Interviewer: The target is a DUF192 domain-containing protein, with this sequence: MFRRSVPDGYALVFPFDGADTQWLHMLFVPFAIDALWLVDGEVRKRKRLAPFVGLGRGRADTVVELPAGAADGVSVGDEVRLVE

The starting nanobody, numbered sequentially along its chain, is: QVQLQESGGGLVQAGGSLRLSCAASGSISSSNDDGWYRQAPGKEREFVAGIKDGGQTIYADSVKGRFTISRDNAKNTVYLQMNSLKPEDTAVYYCAVSLGNRGGGGGGPVYIFLYWGQGTQVTVSS

Co-folded model of the target and the binder:
Amino acid sequence: MFRRSVPDGYALVFPFDGADTQWLHMLFVPFAIDALWLVDGEVRKRKRLAPFVGLGRGRADTVVELPAGAADGVSVGDEVRLVE
Amino acid sequence: QVQLQESGGGLVQAGGSLRLSCAASGSISSSNDDGWYRQAPGKEREFVAGIKDGGQTIYADSVKGRFTISRDNAKNTVYLQMNSLKPEDTAVYYCAVSLGNRGGGGGGPVYIFLYWGQGTQVTVSS
């Protein structure tokens, strides 16, 4: 099990009650992001979402949005720790 | 609870036109963004067009100049006018409504909750 911190810079964290399918869209978002779908702190999906048109779907109890490039070293199966 | 129902799909020859409608019922804020997405067999769902509550629109590059999104707030209905249709436009078209905040220039949060309609099939024959 690998453990990784969320990189420096902004991170937007969306926790949910339990894991379910979570859609991320980029409607009217003018820049790319890196998105992570987490279940119990483990990365289940990572996807770069293009400006405006990006769309992603994954099972998650937590979704993390990062600046594009910030998740380049993150792999599915990694454990992510949330820092406030 | 929000319910979305698409209509207006069908079979059309290349070069033809269709107008899709998406009627919304239930508890929808008047300050929501709407979008159209499509999914061809064996492919992932992709963005087609979006409209802000203030009327600003955006389109995928593949449909610019051919498709027009519009909204009638009095009827809670979003439309997609599709002109100059091509066989590669064949897909199930889904409307979607984003709750709450909208994405903005300057780094607002990405909306993660969408309500989806059931989809309407558009088939463009050559």
């Amino acid at each position: 099990m690998f453990r990784r911190s969320v990189p420096d810079g902004y991170a937007l964290v969306f926790p949910f009650d339990g894991a379910d399918t979570q859609w991320l869209h980029m409607l009217f978002v003018p820049f790319a992001i890196d998105a992570l779908w987490l279940v119990d702190g483990e990365v289940r999906k990572r996807k770069r979402l293009a400006p405006f048109v990006g769309l992603g779907r994954g099972r998650a109890d937590t979704v993390v949005e990062l600046p594009a490039g910030a998740a380049d070293g993150v792999s599915v199966g990694d454990e992510v720790r949330l820092v406030e | 609870q929000v319910q979305l129902q698409e209509s207006g799909g069908g079979l059309v020859q290349a070069g033809g036109s269709l107008r899709l409608s998406c009627a919304a019922s239930g508890s929808i804020s008047s300050s929501n963004d709407d979008g159209w997405y499509r999914q061809a067999p064996g492919k992932e769902r992709e963005f087609v067009a979006g409209i802000k509550d203030g009327g600003q629109t955006i389109y995928a590059d593949s449909v610019k100049g051919r498709f027009t999104i519009s909204r009638d707030n009095a009827k809670n209905t979003v439309y997609l006018q599709m002109n100059s249709l091509k066989p590669e436009d064949t897909a199930v078209y889904y409307c979607a409504v984003s709750l709450g905040n909208r994405g903005g220039g300057g780094g607002g949060p990405v909306y993660i909750f969408l309500y989806w309609g059931q989809g309407t099939q558009v088939t463009v024959s050559s």

Designer: All structures and substitution effects here are computed predictions, not measurements.

Interviewer: Does arginine in place of the binder's Tyr111 reduce its affinity for the target?

Designer: No, it is predicted to raise it. Tyr111, in CDR3, lies against the target's His25 and hydrogen-bonds to it through the backbone. Arginine keeps that packing, pairs backbone to backbone with His25 and also reaches the target's Val29. Its long, flexible side chain may fit better beside this strand. We carry Arg111 forward.

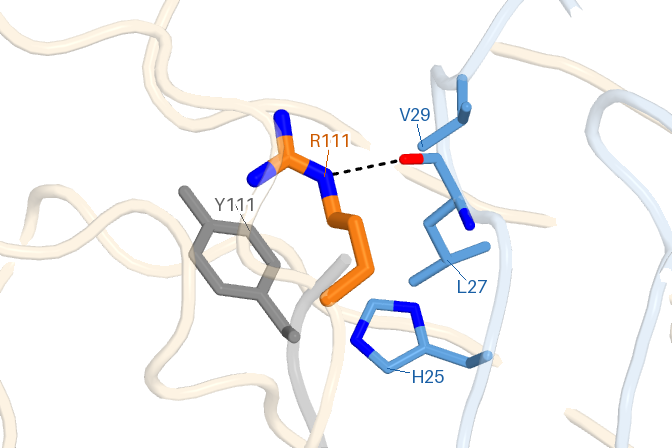
Arginine in place of Tyr111 near His25, Leu27 and Val29, with the old side chain gray, the new one orange and the target's residues blue. Here and below, any dashes link polar atoms that lie close in one sampled model; the description keeps to bonds found in a majority of the models.

Interviewer: I'm worried that isoleucine in place of Val110 might wreck binding. Should I be?

Designer: No, it seems to leave predicted binding alone. In the best design so far, this CDR3 valine only grazes the target's Phe14. Isoleucine, one carbon larger, rests properly against the ring, but the added contact brings no clear gain. Valine stays.

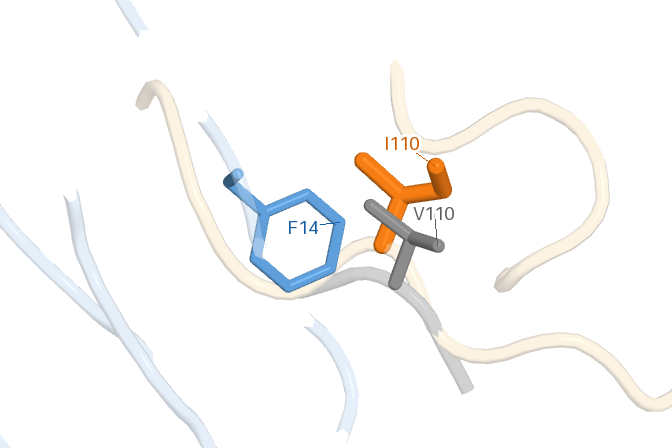
Isoleucine in place of Val110, beside the target's Phe14.

Interviewer: Would you keep or drop the candidate with leucine in place of Ile51?

Designer: Either way; modelled binding doesn't shift. Both side chains at this CDR2 position make only glancing contact with the target's Phe28, so moving a branch probably changes little that the target meets. We stay with isoleucine.

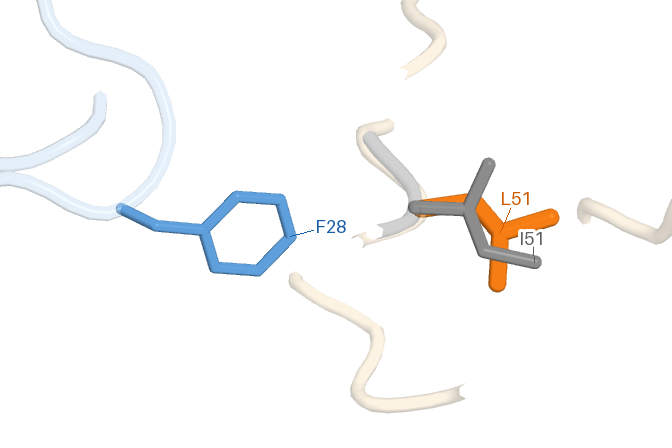
Leucine in place of Ile51, with the target's Phe28.

Interviewer: Does tyrosine in place of Ile58 lower affinity?

Designer: No, the prediction is that it rises. Ile58, in CDR2, sits against Phe28 and Phe52, two aromatic residues in the target's loops. Tyrosine has the same partners, but its broad, flat ring plausibly meets them better than a branched aliphatic group can. Tyr58 joins Arg111 in the best design so far.

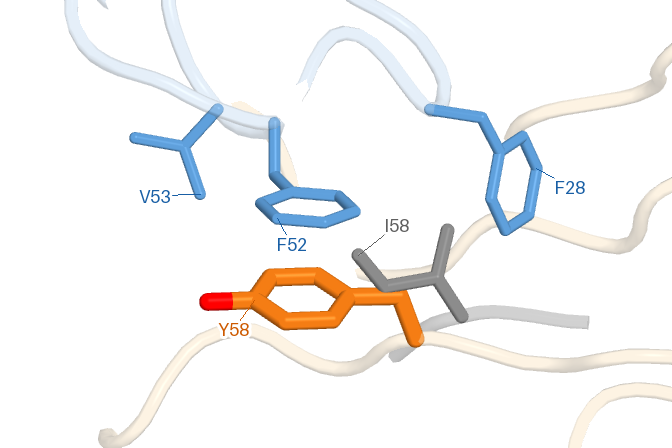
Tyrosine in place of Ile58, near the target's Phe28, Phe52 and Val53.

Interviewer: Should I worry about glutamate in place of that Tyr58?

Designer: Yes, binding is predicted to worsen sharply. Glutamate still touches the target's Phe28 and Phe52, but it trades a ring for a negative charge. A carboxylate is costly to pull out of water, and phenylalanines offer little in return, which likely explains the loss. Tyrosine stays.

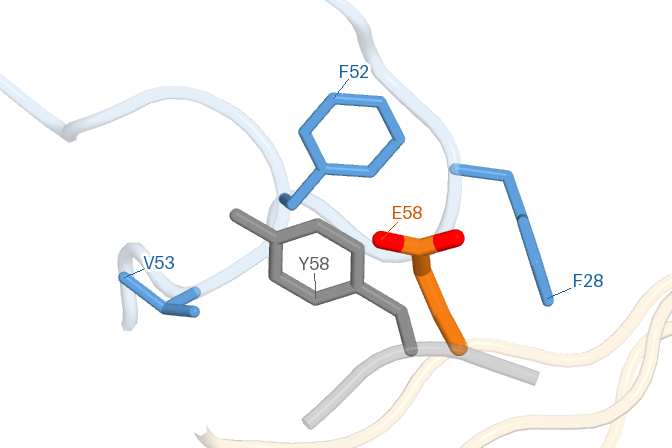
Glutamate in place of Tyr58, near the target's Phe28, Phe52 and Val53.

Interviewer: Next door, aspartate in place of Thr57: keep it or drop it?

Designer: Drop it; predicted binding suffers badly. Threonine and aspartate both just brush the target's Phe28, so direct contacts don't explain this. The binder does settle in a different position, which suggests that aspartate may disturb how CDR2 presents its neighboring residues.

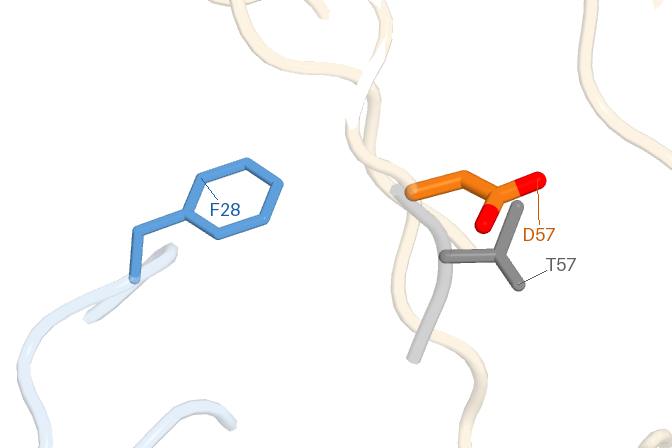
Aspartate in place of Thr57, with the target's Phe28.

Interviewer: Does asparagine in place of Gly50 weaken binding?

Designer: Yes, the predictions have it much weaker. Gly50, in CDR2, lies just within reach of the target's Leu27 and Phe28. With asparagine, no reliable bound arrangement emerges, so I can't describe new contacts. Glycine's lack of a side chain may be what lets that target loop come close. We keep it.

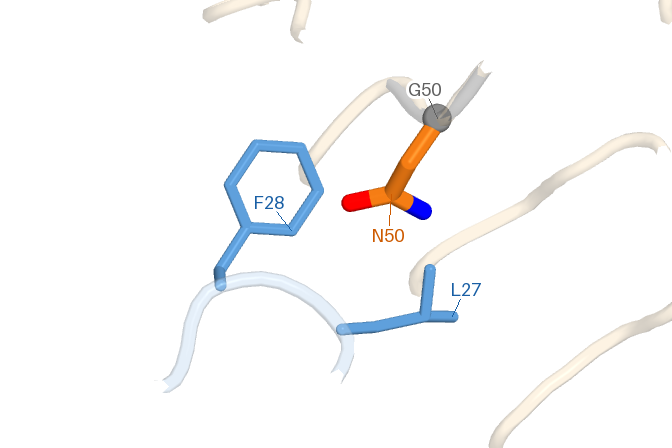
Asparagine in place of Gly50, with the variant laid onto the earlier design's pose beside the target's Leu27 and Phe28.

Interviewer: Could tryptophan in place of Ser98 wreck binding?

Designer: Yes, a large loss is predicted. This CDR3 serine both touches the target's His25 and hydrogen-bonds to it. Tryptophan keeps the contact but loses the bond, and its double ring is probably too bulky for a place that serine fits. Serine stays.

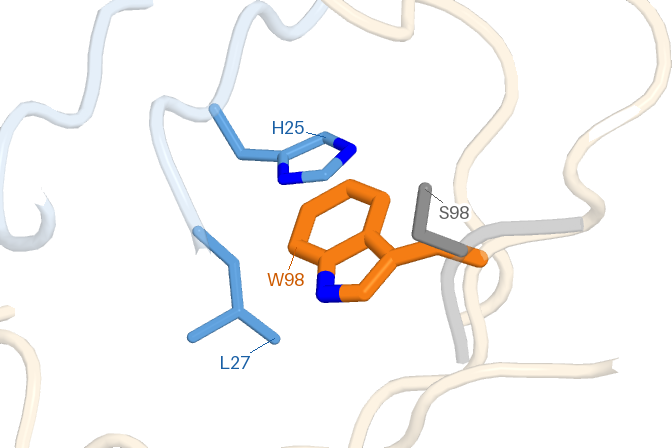
Tryptophan in place of Ser98, near the target's His25 and Leu27.

Interviewer: Would you keep methionine in place of Tyr58?

Designer: I'd drop it; computed binding suffers, though less than with glutamate. Methionine still meets the target's Phe28 and Phe52, but the binder shifts, and its Phe113 takes over from its Leu114 in touching the target's His25. With isoleucine and methionine both behind tyrosine, I infer that being hydrophobic isn't enough here and the ring matters.

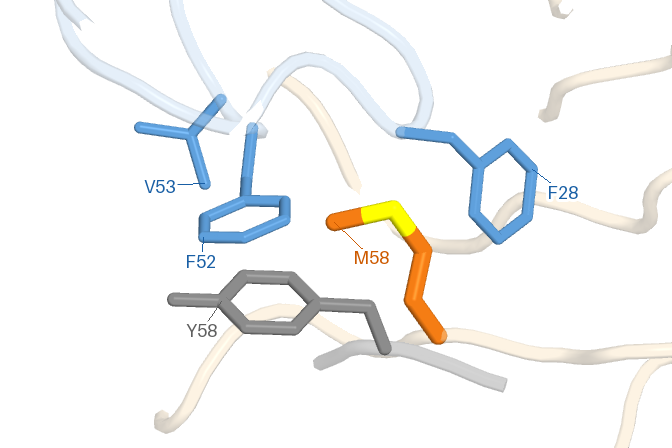
Methionine in place of Tyr58, near the target's Phe28, Phe52 and Val53.

Interviewer: Does glycine in place of Asp34 cost any affinity?

Designer: No, predicted affinity stays about where it is. This CDR1 position hardly reaches the target's Leu27 with either residue. Removing the acidic side chain apparently gives up nothing important and gains nothing either, so the best design so far is unchanged.

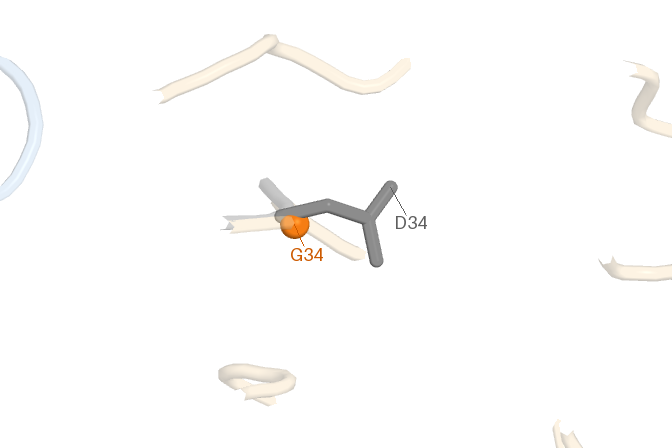
Glycine in place of Asp34, with no target residue close enough to be drawn.

Interviewer: I'm uneasy about valine in place of Gly50. Should I be?

Designer: Yes, binding is expected to be far worse. Glycine's light contact with the target's Leu27 and Phe28 gives way to a complex that can't be modelled with confidence. A polar and a hydrophobic replacement now fare alike, which points to limited room, or a need for glycine's backbone freedom. Gly50 stays.

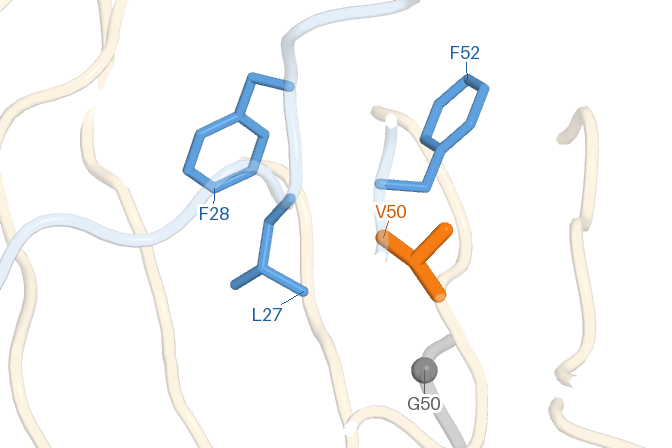
Valine in place of Gly50, near the target's Leu27, Phe28 and Phe52.

Interviewer: Keep or drop aspartate in place of Ser98?

Designer: Either would do; predicted binding holds steady. Aspartate preserves both the packing and the hydrogen bond with the target's His25. Like serine, it is short and offers an oxygen to the histidine, which seems to be what this position needs. With no gain, we retain serine.

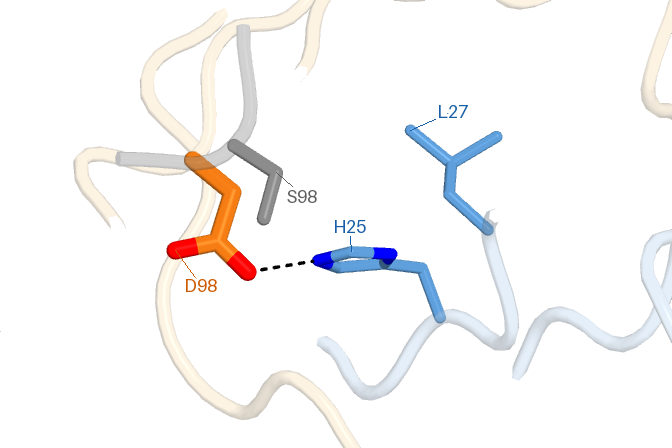
Aspartate in place of Ser98, near the target's His25 and Leu27.

Interviewer: Does glutamine in place of Arg111 reduce affinity?

Designer: No, it leaves modelled affinity much as it is. In the best design so far, arginine pairs with the backbone of the target's His25, touches His25, Val29, Ile33 and Glu65, and forms a salt bridge with Glu65. Glutamine keeps only the packing and a backbone hydrogen bond with His25. So the salt bridge looks dispensable, and arginine's advantage over tyrosine may come from flexibility more than charge. Arginine stays.

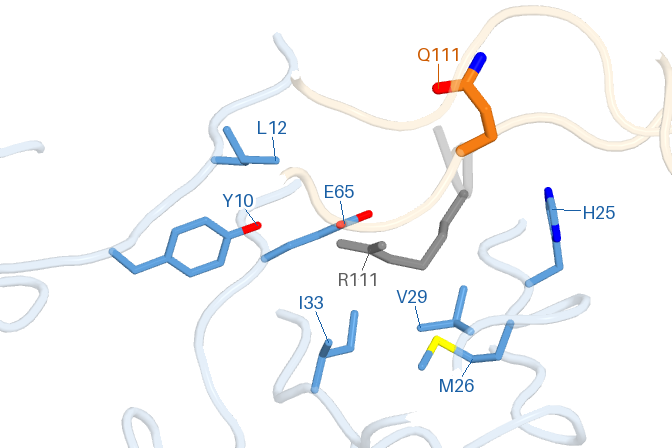
Glutamine in place of Arg111, among the target's Tyr10, Leu12, His25, Met26, Val29, Ile33 and Glu65.

Interviewer: Is proline in place of Ser98 cause for worry?

Designer: Yes, binding is predicted to worsen. Proline rests on the target's His25 and adds contact with Leu27, but the hydrogen bond disappears. It also constrains the backbone. Being compact appears insufficient without a polar group for the histidine, so we keep serine.

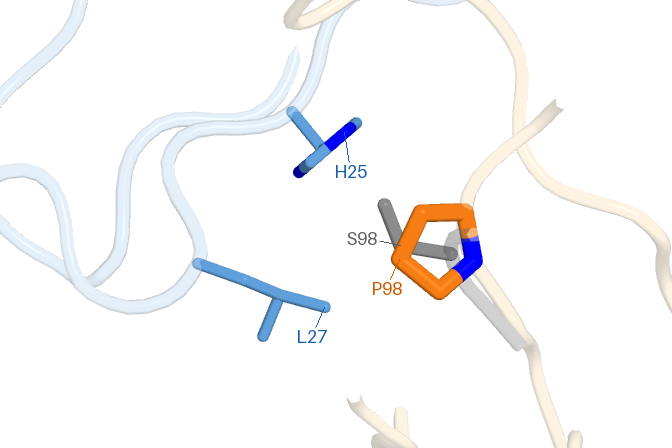
Proline in place of Ser98, near the target's His25 and Leu27.

Interviewer: And arginine in place of Ser98, would you keep that?

Designer: Drop it; predicted binding falls steeply. Where serine has a defined hydrogen bond to the target's His25, this candidate yields no dependable placement on the target. Arginine can form hydrogen bonds, but it is probably too long for this spot, and its positive charge may not help.

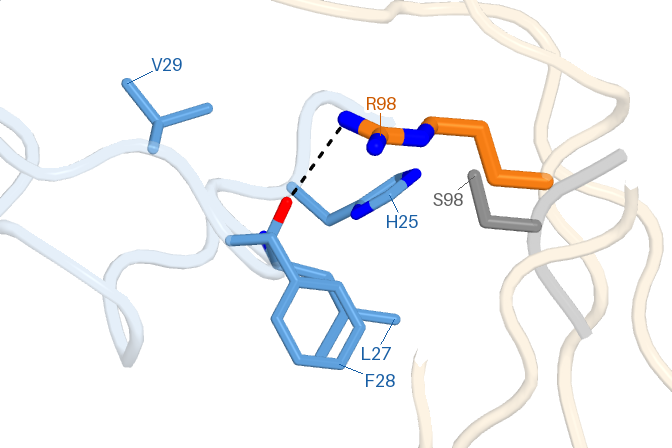
Arginine in place of Ser98, near the target's His25, Leu27, Phe28 and Val29.

Interviewer: Does glutamine in place of Leu114 weaken binding?

Designer: No, it is predicted to strengthen it. Leu114, in CDR3, leans on the target's His25, whereas glutamine makes no lasting contact with the target. The gain appears next door: the binder's Phe113 now forms a backbone-to-backbone hydrogen bond with the target's Trp23 and settles against His25 and Leu27. A polar residue that is comfortable in water may free the loop to seat that phenylalanine better. We carry Gln114 forward.

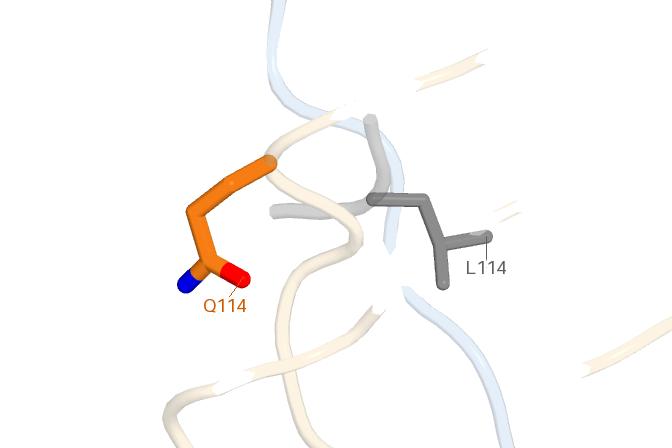
Glutamine in place of Leu114, with the old binder laid onto the new pose and no target residue close enough to be drawn.

Interviewer: I'm worried about asparagine in place of Asp34. Should I be?

Designer: No, it should enhance binding, according to the prediction. Both residues only skim the target's Leu27, so the contacts don't account for it. Glycine also removes the charge and brings no gain, although that comparison precedes Gln114. The amide might help shape the binder itself, but that is a guess. Asn34 goes into the best design so far.

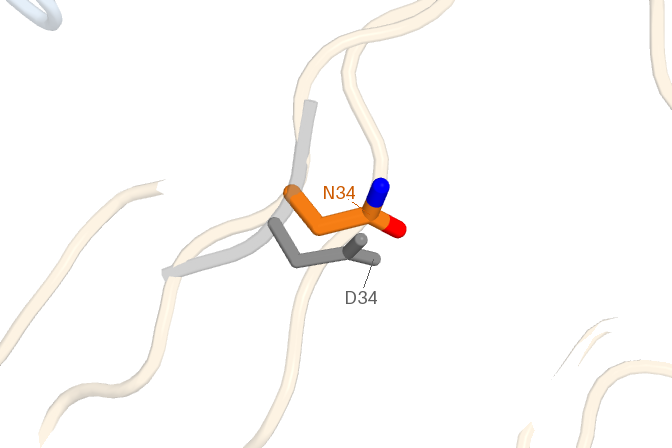
Asparagine in place of Asp34, with no target residue close enough to be drawn.

Interviewer: Would you keep or drop leucine in place of Ile112?

Designer: Drop it; computed binding suffers. Both residues at this CDR3 position nestle against the target's Phe16 and Leu24, so the partners alone don't explain the difference. Isoleucine branches closer to the backbone, which may suit the space better or favor an extended chain beside the target's strand.

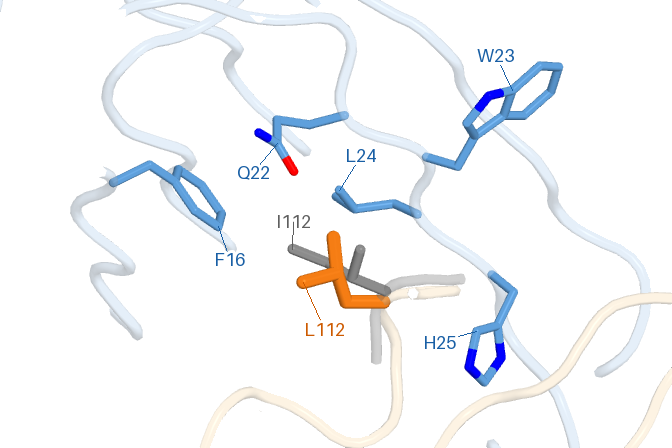
Leucine in place of Ile112, near the target's Phe16, Gln22, Trp23, Leu24 and His25.

Interviewer: Which design is best overall?

Designer: The one combining Asn34, Tyr58, Arg111 and Gln114. It is predicted to bind far better than the starting nanobody, with a confidently modelled interface. Its sequence is: QVQLQESGGGLVQAGGSLRLSCAASGSISSSNDNGWYRQAPGKEREFVAGIKDGGQTYYADSVKGRFTISRDNAKNTVYLQMNSLKPEDTAVYYCAVSLGNRGGGGGGPVRIFQYWGQGTQVTVSS

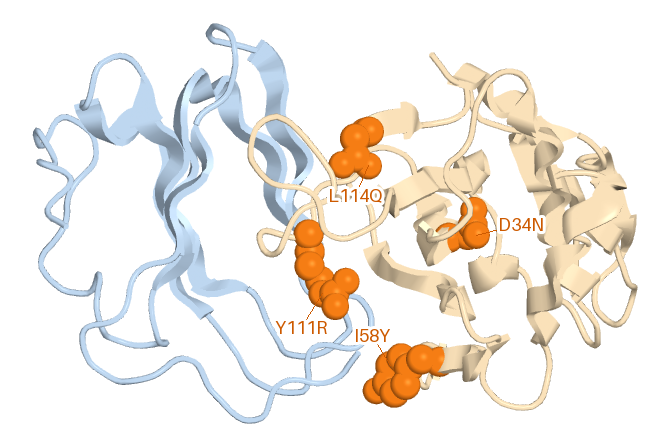
The whole final complex, with the target pale blue, the binder pale orange and the side chains that differ from the start as orange spheres.

Interviewer: So what does this target want from a binder?

Designer: The predictions favor a CDR3 that pairs with the target's strand, through backbone hydrogen bonds from binder position 111 to His25 and from Phe113 to Trp23. Arginine or glutamine serves at 111. Isoleucine is preferred to leucine at 112, against the target's Phe16 and Leu24, and glutamine to leucine at 114. Position 98 needs a short hydrogen-bonding partner for the target's His25, either serine or aspartate.

In CDR2, the predictions favor an aromatic ring at 58, tyrosine here, against the target's Phe28 and Phe52, with glycine kept at 50. In CDR1, asparagine at 34 helps for unclear reasons.

The binder's framework also takes part, though no substitution probes it. Tyr37, Arg45 and Trp116 cover the target's Trp23 and Leu55 between them, Phe47 meets the target's Leu27 and Val53, and Glu44 forms a salt bridge with the target's Lys47.

The predictions argue against adding a side chain at 50, acidic residues at 57 or 58, methionine at 58, and bulky residues or proline at 98. Extra contact alone, as with isoleucine at 110, brings no expected gain.